The starting design is an 87-residue minibinder that rests its third and fourth helices against a PTS EIIA type-2 domain-containing protein from Lactobacillales.

Target sequence: MNEMREMFQLELVNLDVAVKDKNEFFHVVAKKLLKKGYIEETFELAIIKREMSYPTGLGLKDIAIAIPHTDVAHIKKAFVSVNRLSAPIEFVQMGTDDVFLQVTDIFVLGIREPKKQVGLLATLMELFSDESFVHRYSQASTEKEINRLFLSYL

Starting binder: MSEEDRRLYEAVRELLEELRGLPTAEEQFELLLRVLNGFGPDNPDAQAVIGFIRAYADSVEGRPDADELIKGAMRYMLNPRLEQLEQ

Predicted starting complex, target first:
Amino acid sequence: MNEMREMFQLELVNLDVAVKDKNEFFHVVAKKLLKKGYIEETFELAIIKREMSYPTGLGLKDIAIAIPHTDVAHIKKAFVSVNRLSAPIEFVQMGTDDVFLQVTDIFVLGIREPKKQVGLLATLMELFSDESFVHRYSQASTEKEINRLFLSYL
Amino acid sequence: MSEEDRRLYEAVRELLEELRGLPTAEEQFELLLRVLNGFGPDNPDAQAVIGFIRAYADSVEGRPDADELIKGAMRYMLNPRLEQLEQ
């Protein structure tokens, strides 16, 4: 069974997420994940701190996304939380401390095994570098369509 | 820590130090390829890092800041691995 496919659950797709900045975003998403049993109570502060130290914004050809994640100690069950914002919010470009992006889609990663982190990041980068995938992703308008799209490529 | 993990940690640490001395993304990526391919084509972590950087470089091609973005992505992909191994 493909373990990565199991990380993409319908209940983890959130559309029209209305927040004004990334701290509010992390608060909103952490509450949902905690209620569903995916994370420890320490997750929200940990992921905010890690995003400050190691920004995950990615300005790509046709989309600007972020892939925030934190240490395995804060994760109960592995997941990818898919979040499409109602309006862009500011993230910092990965590998910089002063290049700002208006991000529209945020993929919060819950990683249980550190050695699997790089593979997940590489898979997501490959998907969002594929023009056909990005087009289909931007056209998908329901949680079910988005979830099915990810599963069709995995 | 396994012997393979220790060798990977030492290689990543040395690589990060050497990258700072190379001014362009092309030069840095060439060094990254040499070091990571030294672990063989069947090392899944090394191939995933290489794949991430290639896909990212293709996605930002033509941007005036592409060189800085690609260099930043290489540092990002290597730094969390060091943190995990140090814990």

The structures are computer models, and every binding outcome is predicted from them rather than measured.

On helix 3, binder Phe52 lies against target Met94, Leu121, Ala122 and Met125, while binder Tyr56 covers target Leu58, Leu60 and Met125. On helix 4, binder Tyr76 meets target Tyr54, His69 and Met94, and binder Met77 touches target Leu121. This design is the first lead.

Which binds more strongly, Val49Arg/Arg63Met/Met77Tyr/Gln87Asn or the starting design? The starting design, by a wide predicted margin, so it stays. There, binder Met77 contacts target Leu121, Arg63 hydrogen-bonds to the backbone of target Gly59, and Val49 grazes target Val118; binder Gln87 has no steady partner. The mutant cannot be placed reliably. A charge and a bulkier ring near a nonpolar surface may be responsible, but no substitution can be singled out.

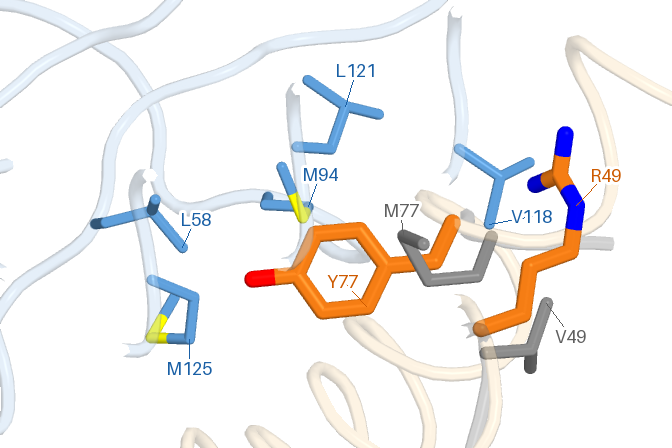
Met77Tyr and Val49Arg are laid onto the starting pose near target Met94, Val118 and Leu121, with old side chains gray, new ones orange and target residues blue. Each close-up shows one of several predicted models, with close polar atoms joined by dashes; the description keeps to bonds found in a majority of the models.

Would Tyr76Met bind less well than the current lead? Yes, it is predicted to bind far less well, and is dropped. The binder's tyrosine lies against target Tyr54 and Met94 and hydrogen-bonds to target His69. With methionine, no dependable arrangement emerges, suggesting that this version of the interface relies heavily on those contacts.

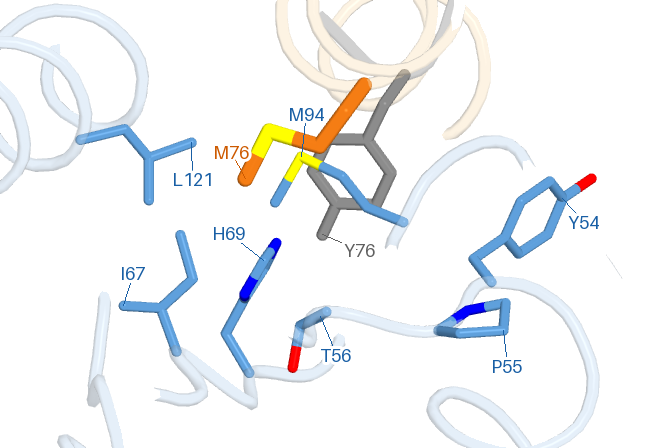
Tyr76Met is shown among target Tyr54, His69 and Met94.

Is Ala55Thr an upgrade? No, the prediction is more of a sidegrade, and alanine stays. Either residue on binder helix 3 touches target Met125, although threonine lacks the backbone hydrogen bond to target Ser129. Elsewhere, binder Gln84 gains a bond to the backbone of target Pro114 as binder Glu83 leaves target Tyr54. These shifts may roughly cancel.

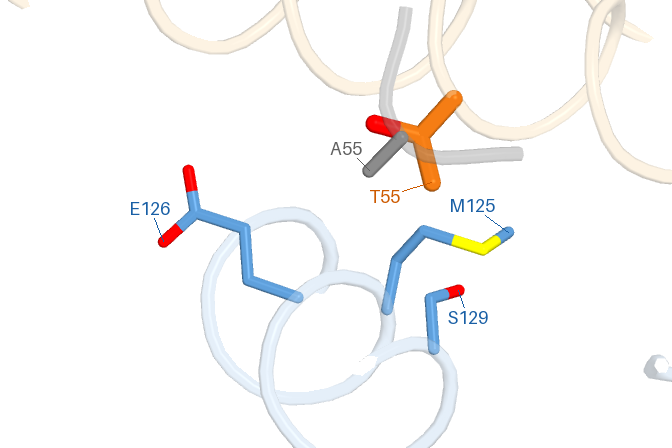
Ala55Thr is shown beside target Met125, Glu126 and Ser129.

How does Pro80Glu rank against the current lead? The mutant is predicted to bind far more strongly and becomes the lead. Proline on binder helix 4 only brushes target Arg50 and Gln117. Glutamate forms a salt bridge with that arginine, hydrogen-bonds to target His69 and Gln117, and rests against target Leu121. Binder Gln84 also gains bonds to the target backbone, while binder Tyr76 loses its bond to target His69 and binder Glu83 leaves target Tyr54. The carboxylate probably suits this basic, polar site, and removing proline may also steady the helix.

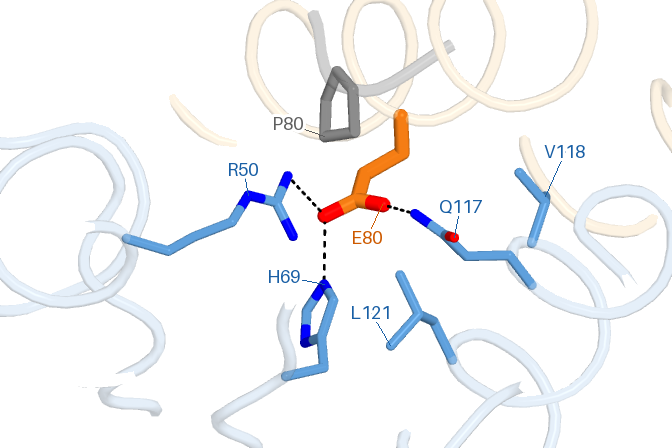
Pro80Glu is shown with target Arg50, His69, Gln117 and Leu121.

Would Arg81Phe weaken binding relative to the current lead? No, it is expected to bind better, and is carried forward. Arginine on binder helix 4 hardly reaches target Val118, whereas phenylalanine settles against it, plausibly a better match for a nonpolar side chain. Binder Glu83 also gains a hydrogen bond to target Gln117, and binder Gln84 trades a backbone partner, target Pro114, for Val118.

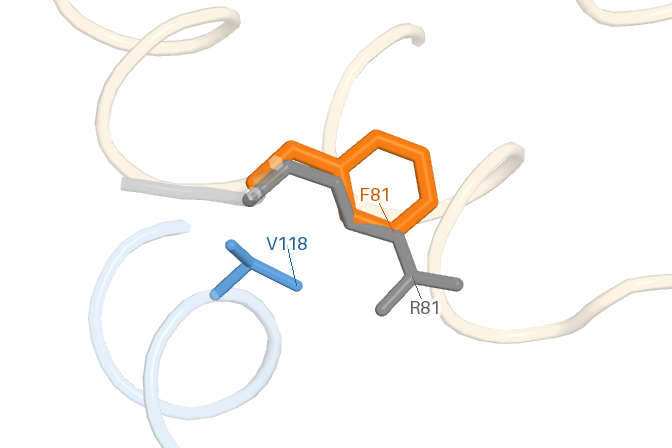
Arg81Phe is shown next to target Val118.

Does Asp58Ser improve on the current lead? No, predicted binding is about the same, so aspartate remains. Neither side chain at this helix 3 position keeps contact with the target. Binder Ser59 loses its hydrogen bond to the backbone of target Lys61, apparently at little cost.

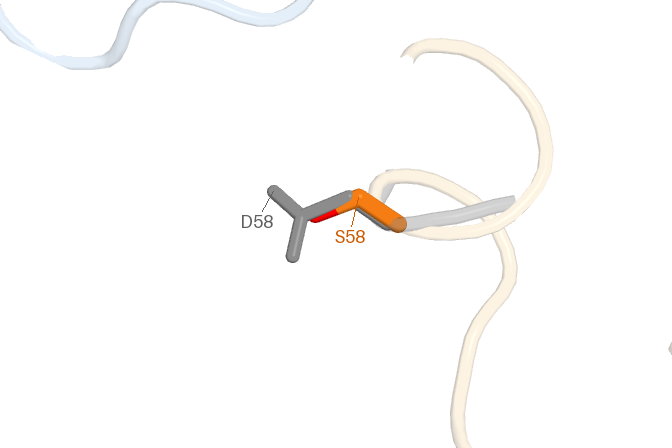
Asp58Ser is shown with no target residue near enough to draw.

Which is the stronger binder, Pro44Glu/Asp45Met/Gly51Arg/Phe81Val or the current lead? The mutant is computed to be stronger, and all four substitutions are kept. Glycine at binder position 51 scarcely meets target Glu126; arginine forms a salt bridge with it, hydrogen-bonds to target Thr123 and lies along target Ala122. Binder residue 45 moves from target Val118 to Lys115, binder Val81 gives up most of the ring's contact with that valine, and binder residue 44 remains unengaged. The arginine looks the likeliest contributor, but its effect is not isolated.

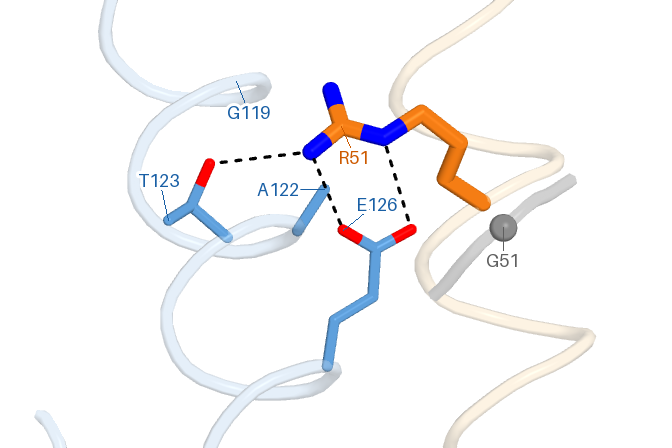
Gly51Arg is shown with target Ala122, Thr123 and Glu126.

Would Met45Glu bind less well than the current lead? No, about as well in the models, and methionine is retained. Glutamate on binder helix 3 keeps the contact with target Lys115, adds a salt bridge to it and touches target Val118. The extra contacts do not explain the tie, though the cost of taking charges out of water could offset them.

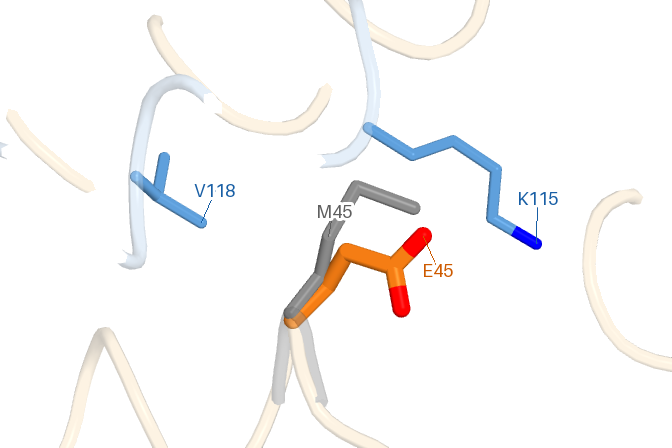
Met45Glu is shown beside target Lys115 and Val118.

Is Asp5Val/Arg51Glu/Tyr76Gln/Glu80Asp an upgrade? No, it is a large predicted downgrade and is set aside. Binder Val5 cannot keep aspartate's salt bridge to target Lys115, and binder Glu51 puts a like charge beside target Glu126. The shorter binder Asp80 still pairs with target Arg50 but loses target His69, Val118 and Leu121. Binder Gln76 bonds to the target backbone but leaves target Met94. Repulsion and lost reach probably both matter, in unknown shares.

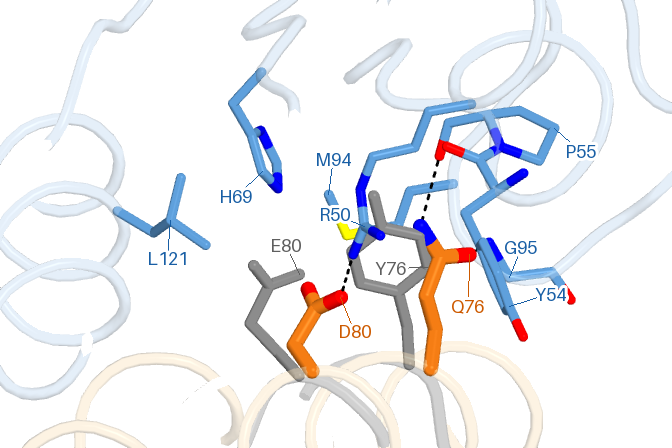
Tyr76Gln and Glu80Asp are shown among target Arg50, Tyr54, His69 and Met94.

Between Tyr56Phe and the current lead, which binds more strongly? Neither; they are predicted to be equivalent, and the lead stands. The ring on binder helix 3 still covers target Leu58, Leu60 and Met125. Removing the hydroxyl costs the hydrogen bond to target Gln93, which therefore seems dispensable.

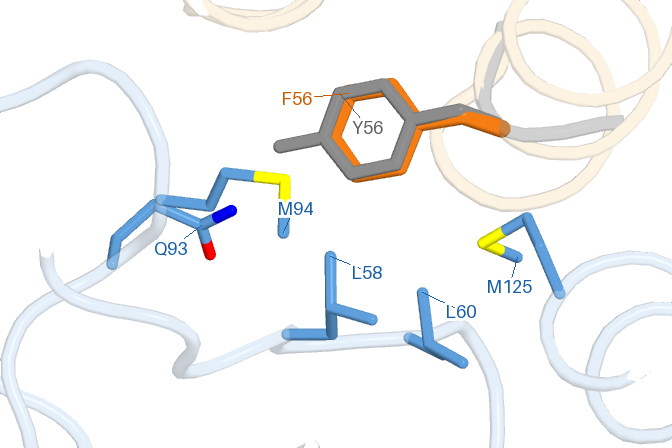
Tyr56Phe is shown with target Leu58, Leu60, Gln93 and Met125.

Would Tyr56Ala bind less well than the current lead? No, it is expected to do about as well, though tyrosine stays. Alanine keeps only target Met125, giving up target Leu58, Leu60 and Gln93. Meanwhile binder Ala55, Ser59 and Arg75 gain hydrogen bonds to target Ser129, Lys61 and Gly95, respectively. Either these compensate or the ring contributes less than its contacts suggest.

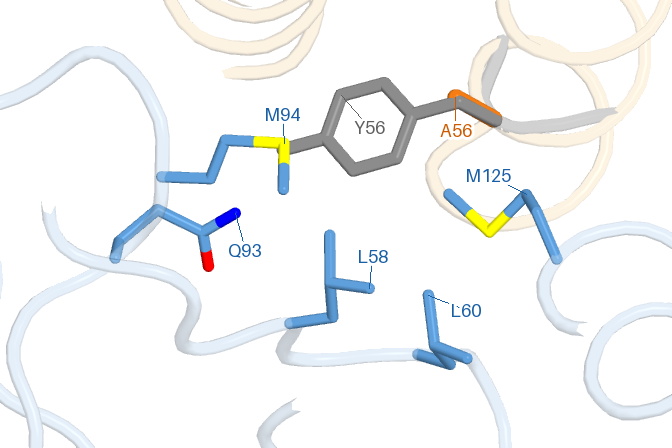
Tyr56Ala is shown facing target Leu58, Leu60, Gln93 and Met125.

Is Asp5Val/Arg51Asn/Glu80Tyr/Gln84Asn a step up? No, it is a predicted step down, leaving the lead unchanged. Binder positions 5, 51 and 80 lose their salt bridges to target Lys115, Glu126 and Arg50, respectively. Binder Tyr80 spreads across glutamate's former site, and both it and binder Asn84 hydrogen-bond to target Gln117. The added contact seemingly cannot replace the charge pairing, although the substitutions cannot be judged separately.

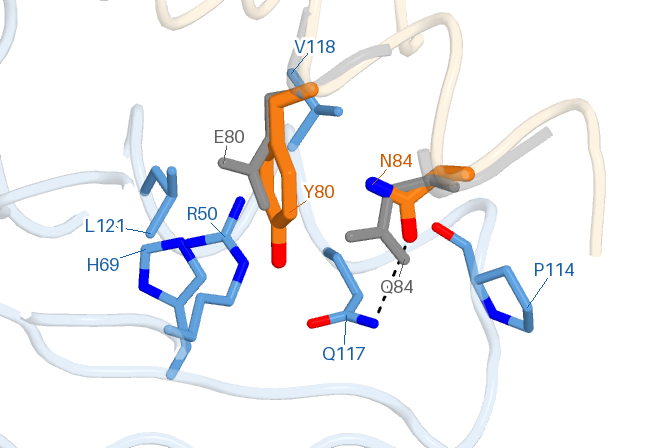
Glu80Tyr and Gln84Asn are shown with target Arg50, His69, Pro114 and Gln117.

Where does Ser59Ile rank against the current lead? The two are level in computed binding, so serine remains. Serine on binder helix 3 touches target Leu60, and isoleucine extends this to target Met125, Phe128 and Ser129. However, binder Tyr56 loses target Leu60, and binder Arg63 loses its backbone partner, target Gly59. The larger side chain may simply exchange its neighbors' contacts for its own.

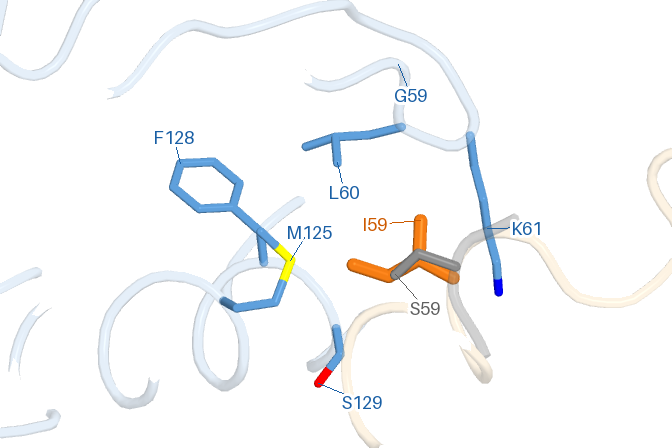
Ser59Ile is shown near target Leu60, Met125, Phe128 and Ser129.

Would Val49Leu/Tyr56Phe/Tyr76Asp/Glu83Tyr bind more weakly than the current lead? No, it is predicted to bind about as well, and is not adopted. Binder Asp76 gives up target Arg50 and Tyr54, but keeps target Met94 and bonds to the backbone of target Gly95. Binder Tyr83 replaces a salt bridge to target Arg50 with packing against it and a hydrogen bond to target Asp71. Binder Leu49 stays peripheral, and binder Phe56 keeps the ring contacts. Tyrosine at 76 is thus replaceable in this setting, perhaps because binder Glu80 now secures helix 4 or because the accompanying substitutions compensate.

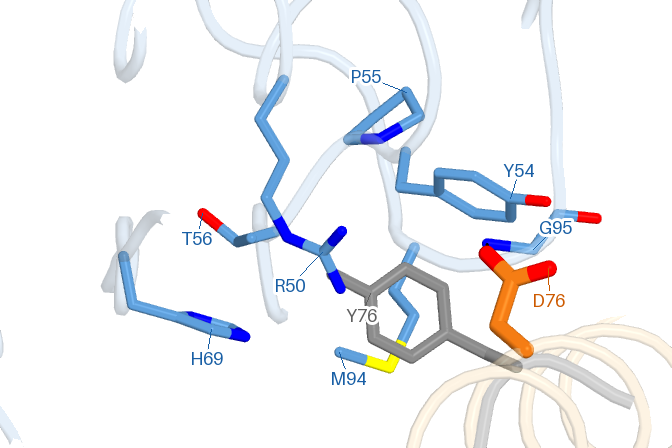
Tyr76Asp is shown among target Arg50, Tyr54, Met94 and Gly95.

Is Asp5Glu/Val49Ala/Tyr76Phe/Glu80Gln an upgrade? No, it is modelled as a downgrade, and the lead holds. Binder Gln80 hydrogen-bonds to target Arg50 and His69 but, being neutral, forms no salt bridge. Binder Glu5 loses the pairing with target Lys115, binder Phe76 still packs but no longer bonds to target Arg50 or Tyr54, and binder Ala49 remains marginal. Lost charge pairing is a plausible cause, though not an isolated one.

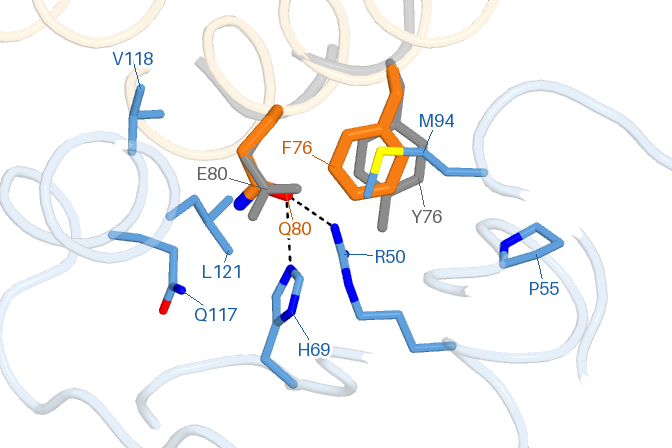
Tyr76Phe and Glu80Gln are shown with target Arg50, His69, Met94 and Leu121.

The best design overall is Pro44Glu/Asp45Met/Gly51Arg/Pro80Glu/Arg81Val, predicted to bind far more strongly than the start through a confidently modelled interface.

Its sequence: MSEEDRRLYEAVRELLEELRGLPTAEEQFELLLRVLNGFGPDNEMAQAVIRFIRAYADSVEGRPDADELIKGAMRYMLNEVLEQLEQ

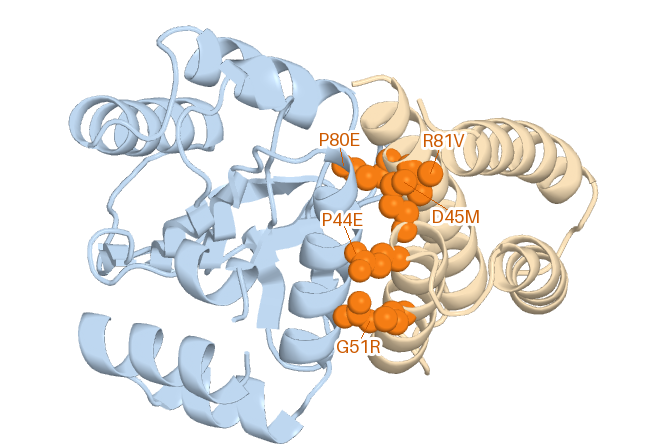
The whole complex is shown with the target pale blue, the binder pale orange and side chains that differ from the start as orange spheres.

Against this target, the predictions favor a nonpolar center bordered by matched charges. The clearest preference is glutamate at binder position 80, long enough to reach both target Arg50 and His69. Binder Arg51 opposite target Glu126 and binder Asp5 opposite target Lys115 also appear favorable, though only on evidence from combined substitutions. Binder Phe52 and Met77 cover the nonpolar surface around target Leu121, but neither is varied alone. At binder position 81, phenylalanine beats arginine beside target Val118, although the best design carries valine.

Binder positions 45, 55, 56, 58 and 59 accept the single substitutions tried with little predicted effect, while tyrosine is the safer choice at 76, where tolerance seems to depend on context. The predictions argue against proline at 80 and, less directly, against shortening or neutralizing that glutamate or placing an acid next to target Glu126.